# Stepwise changes to a minibinder against YlqD

The target was the YlqD protein from Bacillaceae.

Target sequence: MKILQTVVVKQILTENSRNELLEKYRSKKRQLEKETDQLRFELRKFEKSKKFQPENVRKHFEKEIQMRQEKIKLLDFQCEQLHMLPLGSELKETEVQALIDVNVGDRWDELVNGKTIIIKDGIVAEIRER

Starting minibinder: SDLEELLAKFSDNPEVRAAIRELAKNPPLFRAFEKRVKSGASVEDELISLIVKLVVRSDADSDQ

The predicted pose of the binder on its target:
């Protein structure tokens, strides 16, 4: 009988993967900064137009701005962590599903303790039983 | 209807017209908007909320 099992995928932090992750975080940050600037620009336009109550306009725009500022703070923290992690650190990347065989006589605790796939620079470097 | 009349008050603003157009194109979105207004939410607040989302949606493009 076959069942689905979640397999954790981790990557080994190398100079290359660190740089790729940093650029990914910086790209997300740049997009959030761009959106924040657009929201501030449009807020000023709506406040001057006086089509809506100024308090309501400010409330909704500031909520969206604050959410983005908090995401930027988290991204900055994540970049700092990436600079401080030693090379060779294992970082969780994703999870995948594997089909595994279940047979009479199998140890259930060994089956439910999923595997971990370790990737280094795009190559499977290790498949760990735990 | 009262909702259509209220929306017409704001139709001379380009961002509001865009929001109204998005409501017209998306029946589930319109029904959600209408439901919130019928439940007592302010039409103004719901329009502002939609406009804010459209401001960033057009720049970021849909994340489909």
């Amino acid at each position: 009988m076959k069942i689905l099992q979640t397999v954790v995928v981790k990557q080994i932090l190398t100079e290359n993967s660190r740089n790729e992750l940093l650029e990914k975080y910086r790209s997300k940050k740049r997009q959030l900064e761009k959106e924040t600037d657009q929201l501030r620009f449009e807020l000023r336009k709506f406040e001057k137009s006086k089509k809506f109550q100024p308090e309501n306009v400010r409330k909704h725009f500031e909520k969206e701005i604050q959410m983005r500022q908090e995401k930027i703070k988290l991204l900055d923290f994540q970049c700092e962590q990436l600079h401080m992690l030693p090379l060779g650190s294992e970082l969780k990347e994703t999870e995948v599903q594997a089909l595994i065989d279940v047979n009479v006589g199998d140890r259930w605790d060994e089956l439910v303790n999923g595997k971990t796939i370790i990737i280094k620079d795009g190559i499977v470097a290790e498949i760990r039983e735990r | 209807s009262d909702l259509e009349e209220l929306l017409a008050k704001f139709s001379d603003n380009p961002e509001v017209r865009a929001a109204i157009r998005e409501l017209a194109k998306n029946p589930p979105l319109f029904r959600a908007f209408e439901k919130r207004v019928k439940s007592g939410a302010s039409v103004e607040d719901e329009l502002i909320s939609l406009i804010v989302k459209l401001v960033v949606r057009s720049d970021a493009d849909s994340d489909q």

Every structure and binding outcome described here was predicted; none was measured.

## Step 1

Changing binder valine 16 to alanine and glutamate 44 to tyrosine made predicted binding far weaker, so the starting design remained the baseline. No reliable complex emerged. Both original residues had touched target Phe52, and Glu44 had hydrogen-bonded to target Asn56 and the Gln53 backbone, contacts the changes probably disturbed.

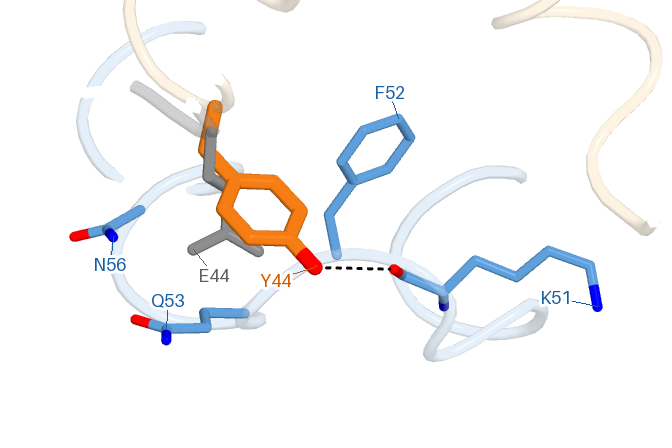
Glutamate 44 to tyrosine, with the old side chain gray, the new one orange, and target Phe52, Gln53 and Asn56 blue. The close-ups each come from a single predicted structure, whose polar contacts are dashed; the text goes by what most predictions agree on, which may be fewer bonds.

## Step 2

Binder isoleucine 48 to leucine and alanine 60 to arginine strengthened predicted binding, and both entered the baseline. Leu48 kept the same target neighbours, Phe52, Asn56, Val57 and His60, while Arg60 found no consistent partner. Leucine's shape may fit better, but the contacts did not explain the gain.

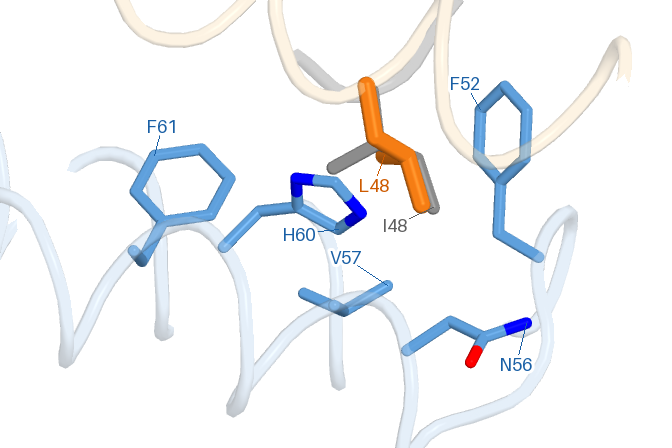
Isoleucine 48 to leucine among target Phe52, Asn56, Val57 and His60.

## Step 3

With binder valine 55 to isoleucine and aspartate 59 to valine, predicted binding was stronger, and the pair was kept. On the binder's fourth helix, Ile55 reached beyond target Glu42 to Gln38 and Phe61. Val59, unlike the aspartate, lay against target Lys34, Glu35 and Gln38. Added nonpolar packing probably helped.

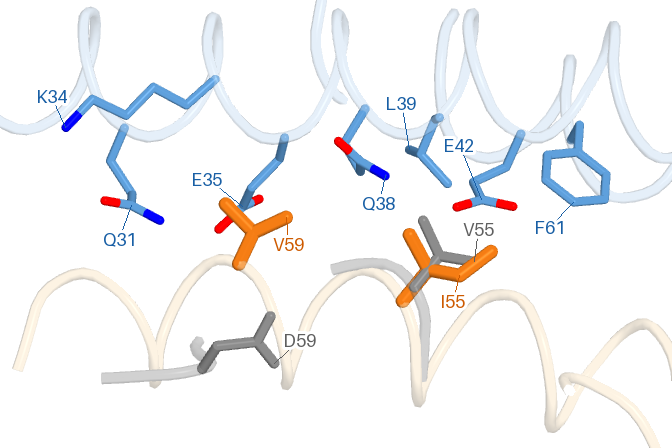
Valine 55 to isoleucine and aspartate 59 to valine, near target Lys34, Gln38 and Phe61.

## Step 4

Binder glutamate 15 to arginine, valine 16 to threonine, isoleucine 55 to leucine and arginine 60 to tyrosine left predicted binding about the same and were not adopted. Arg15 turned a like-charge pairing with target Glu42 into a salt bridge. However, Thr16 only grazed target Phe52, and Tyr60 lost the baseline's bridge to target Glu35. These effects may have cancelled.

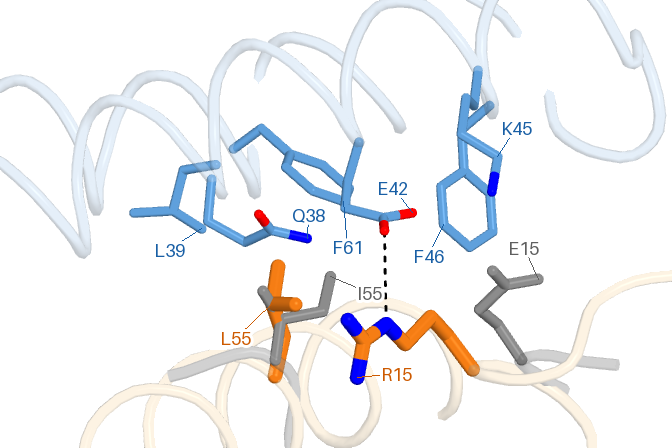
Isoleucine 55 to leucine and glutamate 15 to arginine, near target Leu39, Glu42 and Phe46.

## Step 5

Binder leucine 48 to isoleucine, isoleucines 51 and 55 to valine, and valine 59 to aspartate gave much weaker predicted binding. Val51 no longer reached target Phe52, nor Val55 target Phe61, suggesting poorer cover of these rings. Asp59 paired with target Lys34 but sat near the target's similarly charged Glu35.

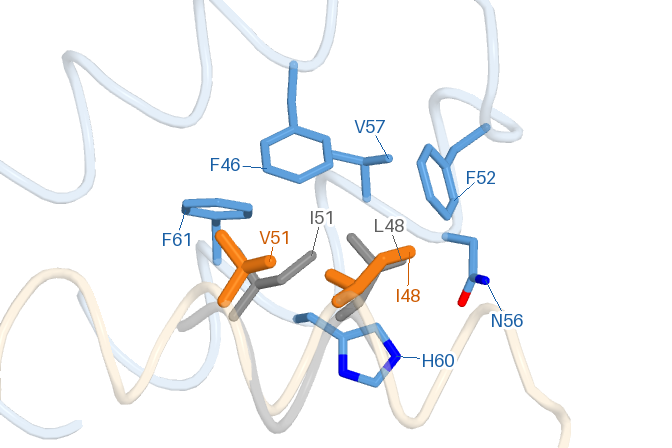
Leucine 48 to isoleucine and isoleucine 51 to valine, beside target Phe46, Phe52 and Phe61.

## Step 6

After binder glutamate 15 to valine and valine 52 to threonine, predicted binding was essentially unchanged, and the baseline stood. Val15 gave up both a bridge to target Lys45 and likely repulsion from target Glu42, perhaps an even trade. Thr52, shaped like valine, still met target His60, Phe61 and Glu64.

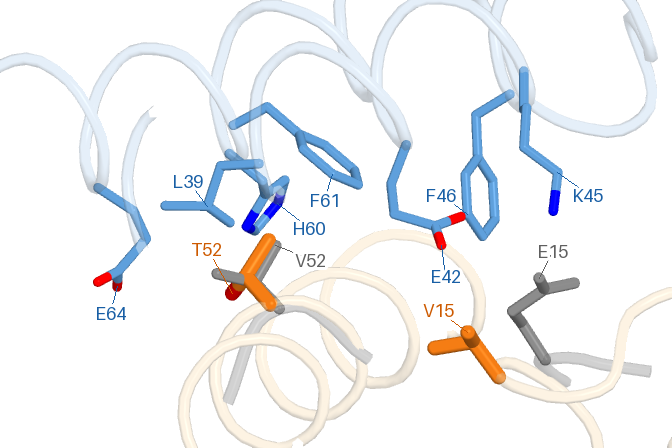
Valine 52 to threonine and glutamate 15 to valine, with target Glu42, Lys45 and Phe61.

## Step 7

Combining binder glutamate 44 to tyrosine with valine 52 to glutamine sharply weakened predicted binding. The binder could not be placed with confidence. Longer, polar glutamine may fit poorly against target His60 and Phe61, but Tyr44 also featured in step 1 and could have been responsible.

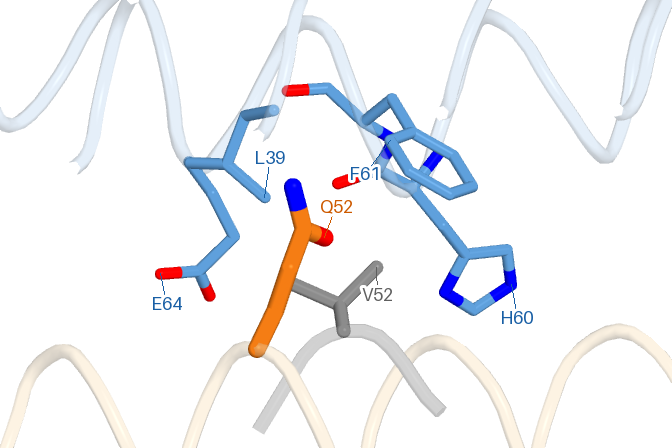
Valine 52 to glutamine, overlaid on the earlier design's pose, near target His60, Phe61 and Glu64.

## Step 8

Binder aspartate 12 to glutamate, asparagine 13 to leucine, glutamate 15 to serine and valine 56 to isoleucine produced stronger predicted binding and a new baseline. In the binder's loop, Glu12 preserved the bridge to target Lys51, and Leu13 settled against target Phe46 and Ser49. Ser15 hydrogen-bonded to target Glu42, and Ile56 added contact with target Glu64. Fuller packing and less repulsion may both have contributed.

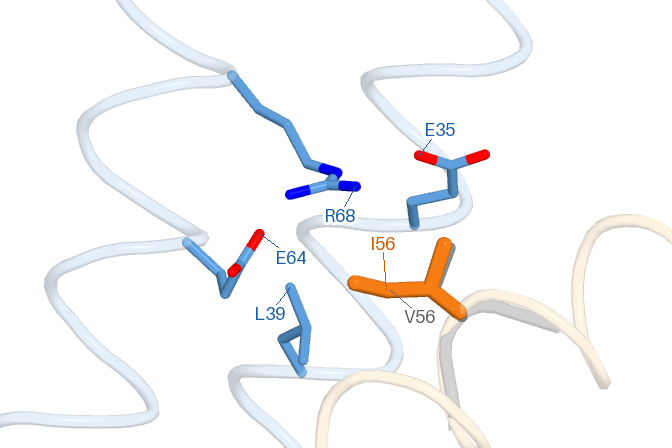
Valine 56 to isoleucine among target Glu35, Leu39, Glu64 and Arg68.

## Step 9

Following binder glutamate 12 to tryptophan and glutamate 44 to serine, predicted binding was far weaker. Trp12 rested on target Phe46, Ser49 and Lys51 but could form no salt bridge. Ser44, probably too short, lost all consistent contact with target Phe52, Gln53 and Asn56.

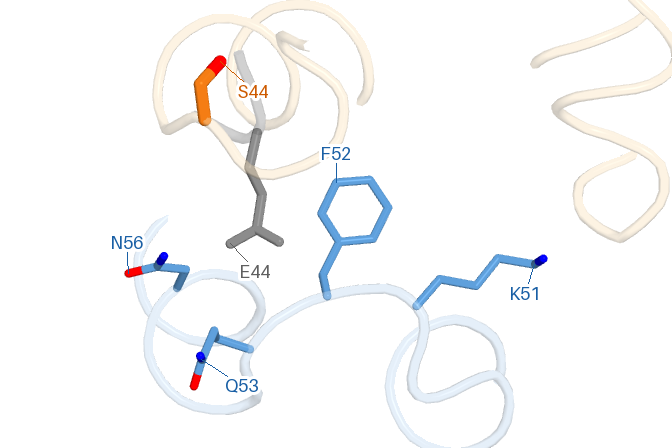
Glutamate 44 to serine beside target Phe52, Gln53 and Asn56.

## Step 10

Binder glutamate 44 to isoleucine and aspartate 63 to arginine made little difference to predicted binding and were not retained. Ile44 lost the hydrogen bonds yet still touched target Phe52, and Arg63 lost a bridge to target Lys34. Those polar contacts therefore appeared dispensable in this combination.

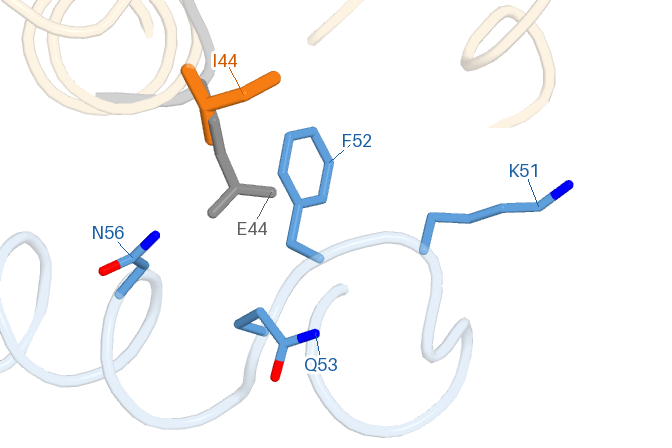
Glutamate 44 to isoleucine near target Phe52, Gln53 and Asn56.

## Step 11

Pairing binder glutamate 44 to leucine with isoleucine 55 to arginine weakened predicted binding greatly. Leu44 touched only target Phe52, much as the tolerated isoleucine had, which cast suspicion on Arg55. The arginine bridged to target Glu42 but left target Leu39 and Phe61, probably a poor exchange for hydrophobic packing.

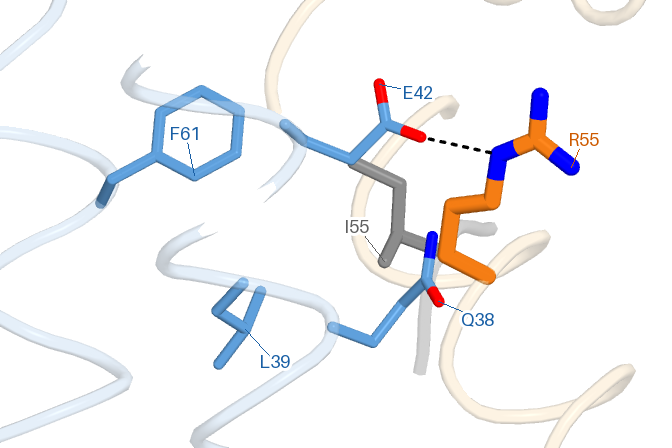
Isoleucine 55 to arginine among target Gln38, Leu39, Glu42 and Phe61.

## Step 12

The binder changes were glutamate 12 to glutamine, leucine 13 to histidine, valine 16 to methionine and isoleucine 56 to aspartate. Predicted binding became much weaker. Gln12 hydrogen-bonded to target Lys51, while His13 and Met16 both met target Phe46 and Phe52. Asp56 was plausibly the costliest: although it bridged to target Arg68, it abandoned target Leu39 and put negative charge near target Glu35.

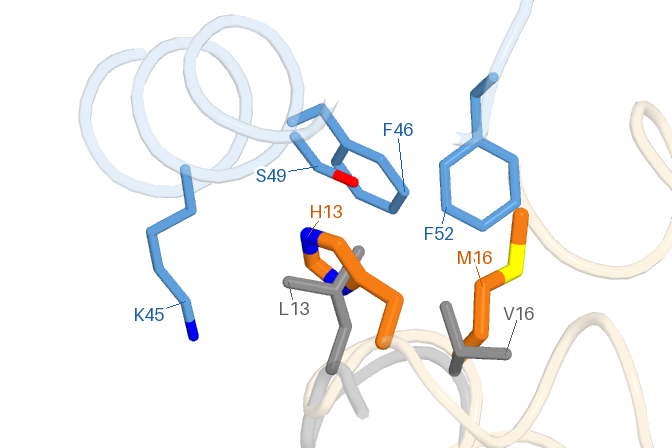
Leucine 13 to histidine and valine 16 to methionine, beside target Phe46, Ser49 and Phe52.

## Step 13

Binder aspartate 45 to leucine and leucine 48 to isoleucine yielded weaker predicted binding. Leu45 could keep neither the salt bridge to target Lys59 nor the hydrogen bond to target His60. Ile48 exchanged target Phe46 for Phe61. Either change could account for the decline.

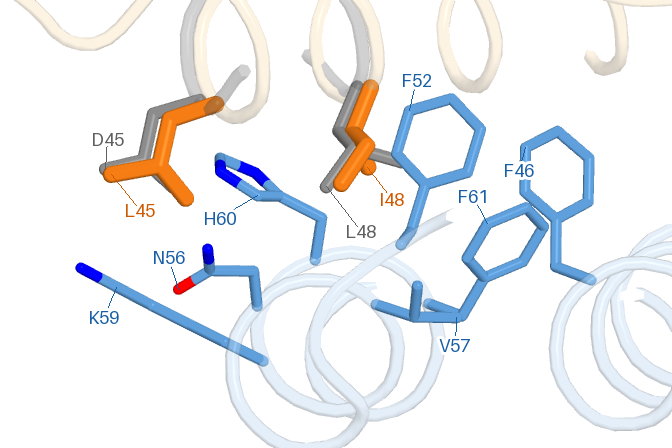
Leucine 48 to isoleucine and aspartate 45 to leucine, with target Phe46, Lys59 and His60.

## Step 14

Together, binder serine 15 to glutamate, glutamate 44 to methionine, leucine 47 to phenylalanine and isoleucine 55 to glutamine left predicted binding far weaker. Without a dependable complex, the cause was unclear. Renewed repulsion from target Glu42 and a polar group facing target Leu39 and Phe61 were both candidates.

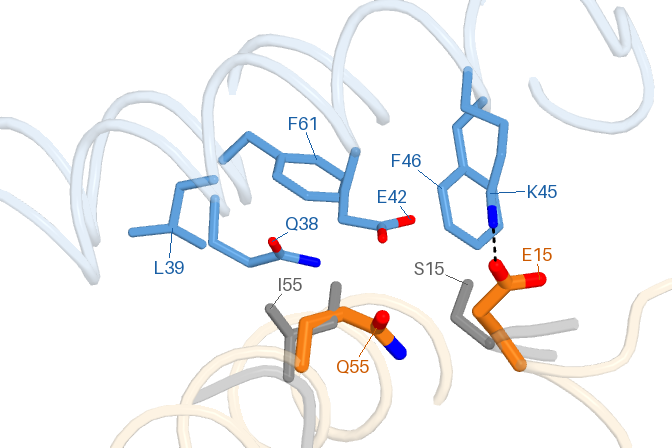
Isoleucine 55 to glutamine and serine 15 to glutamate, near target Leu39, Glu42 and Phe61.

## Step 15

With binder serine 49 to glycine and arginine 60 to isoleucine, predicted binding weakened. Ile60 lost the bridge to target Glu35, although that loss had been tolerated in step 4. Position 49 only brushed target His60 before and after, so any cost of glycine may have come from destabilizing the binder's helix.

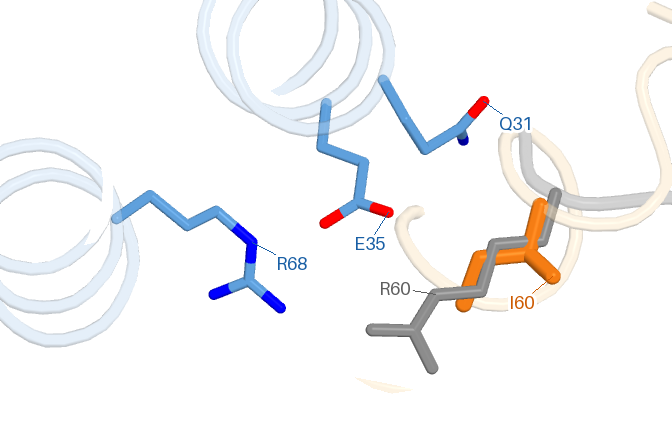
Arginine 60 to isoleucine beside target Gln31, Glu35 and Arg68.

## Step 16

Binder serine 49 to isoleucine and isoleucine 55 to asparagine led to much weaker predicted binding. Ile49 leaned on target His60, and Asn55 hydrogen-bonded to target Gln38. Asn55 nevertheless lost target Leu39 and Phe61, and binder Ile56 lost target Leu39 and Glu64. The missing packing apparently outweighed the gains.

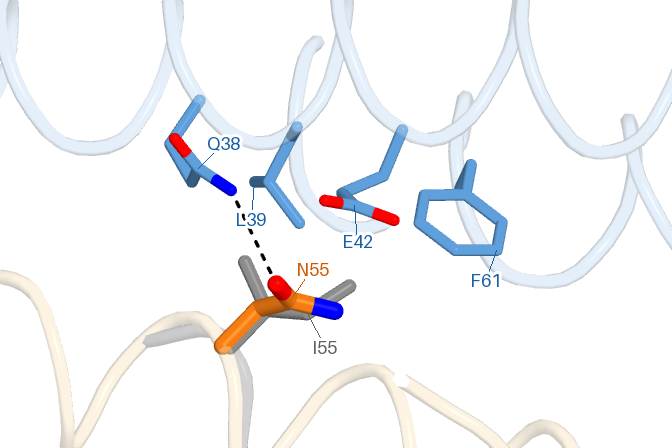
Isoleucine 55 to asparagine among target Gln38, Leu39, Glu42 and Phe61.

## Step 17

Changing binder serine 1 to methionine, lysine 9 to glutamate, leucine 29 to valine and aspartate 63 to serine strengthened predicted binding, and this variant became the baseline. Glu9 gained a backbone hydrogen bond with target Lys51, while Ser63 traded the bridge to target Lys34 for a hydrogen bond to target Gln31. Met1 and Val29 made no lasting target contact, so the new bonds were a plausible but unproven cause.

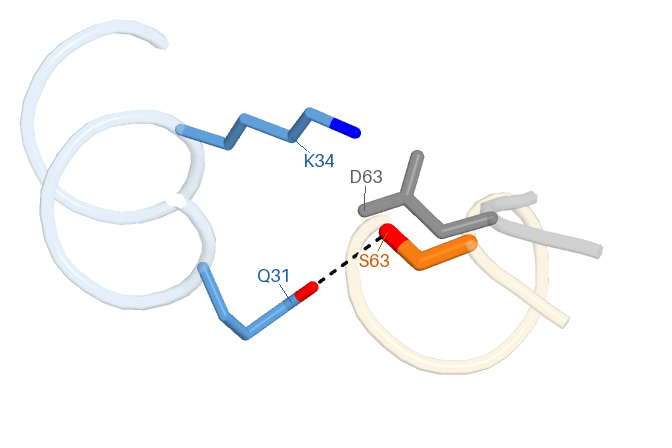
Aspartate 63 to serine near target Gln31 and Lys34.

## Step 18

After binder glutamate 44 to arginine and leucine 48 to valine, predicted binding was far weaker. Arg44 lost the hydrogen bonds to target Gln53 and Asn56. Val48 gained target Phe61 but lost Phe46 and Asn56, suggesting that it filled the site less well than leucine.

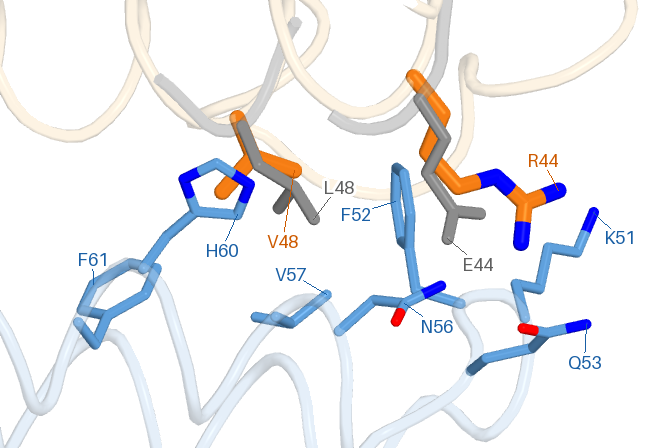
Leucine 48 to valine and glutamate 44 to arginine, with target Phe52, Gln53 and Asn56.

## Step 19

Binder phenylalanine 10 to aspartate, glutamate 12 to arginine, isoleucine 51 to valine and valine 52 to threonine weakened predicted binding. Asp10 lost the ring's contacts with target Lys51 and Phe52, and Thr52 withdrew from target Leu39 and Glu64. Contacts at binder positions 12 and 51 were unaltered. Since Thr52 had been tolerated in step 6, losing Phe10 was a likely contributor.

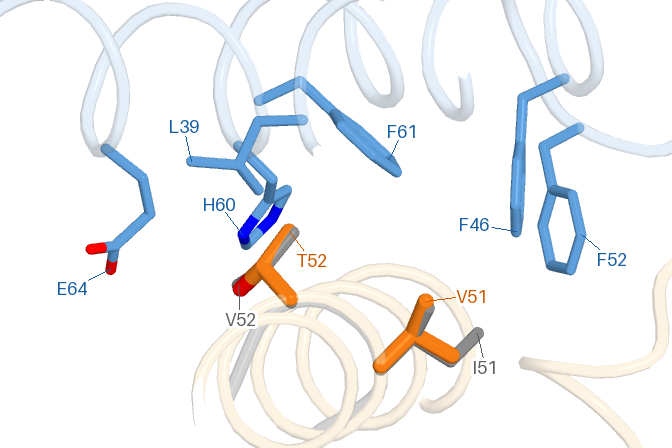
Valine 52 to threonine and isoleucine 51 to valine, near target Leu39, Phe46 and Phe61.

## What the predictions favored

The best design came from step 17 and also carried the changes of steps 2, 3 and 8. Its predicted binding was far stronger than that of the starting design, with a confidently modelled interface.

Final minibinder: MDLEELLAEFSELPSVRAAIRELAKNPPVFRAFEKRVKSGASVEDELLSLIVKLIIRSVRDSSQ

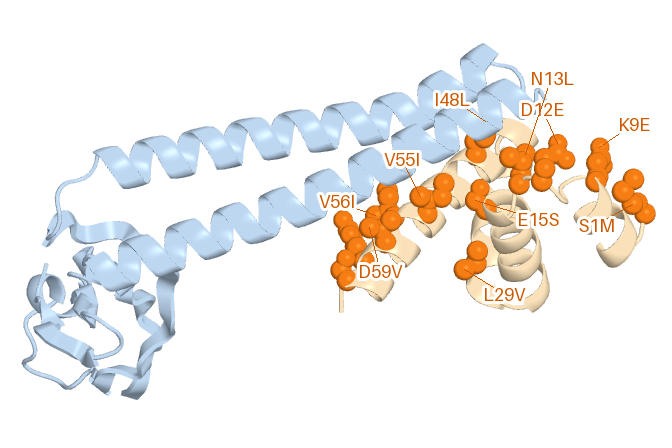
The final complex, with the target pale blue, the binder pale orange, and side chains that differ from the start as orange spheres.

The predictions favored a nonpolar face on the binder's fourth helix, covering target Leu39, Phe46, Phe52 and Phe61. This meant leucine at binder position 48, isoleucine at 51, 55 and 56, and valine at 52, with Val59 extending the face. Binder Phe10, Leu13 and Val16 added cover around target Phe46 and Phe52.

Polar partners surrounded this core: binder Ser15 for target Glu42, binder Asp45 for target Lys59 and His60, and binder Glu44 for target Gln53 and Asn56. Isoleucine was the only replacement for Glu44 that appeared tolerated.

Because changes always came in groups, these preferences remained inferences. The predictions argued against polar or charged residues at binder position 55, aspartate at 10 or 56, and isoleucine or valine at 48. Above all, they disfavored giving up hydrophobic packing to gain a salt bridge or hydrogen bond.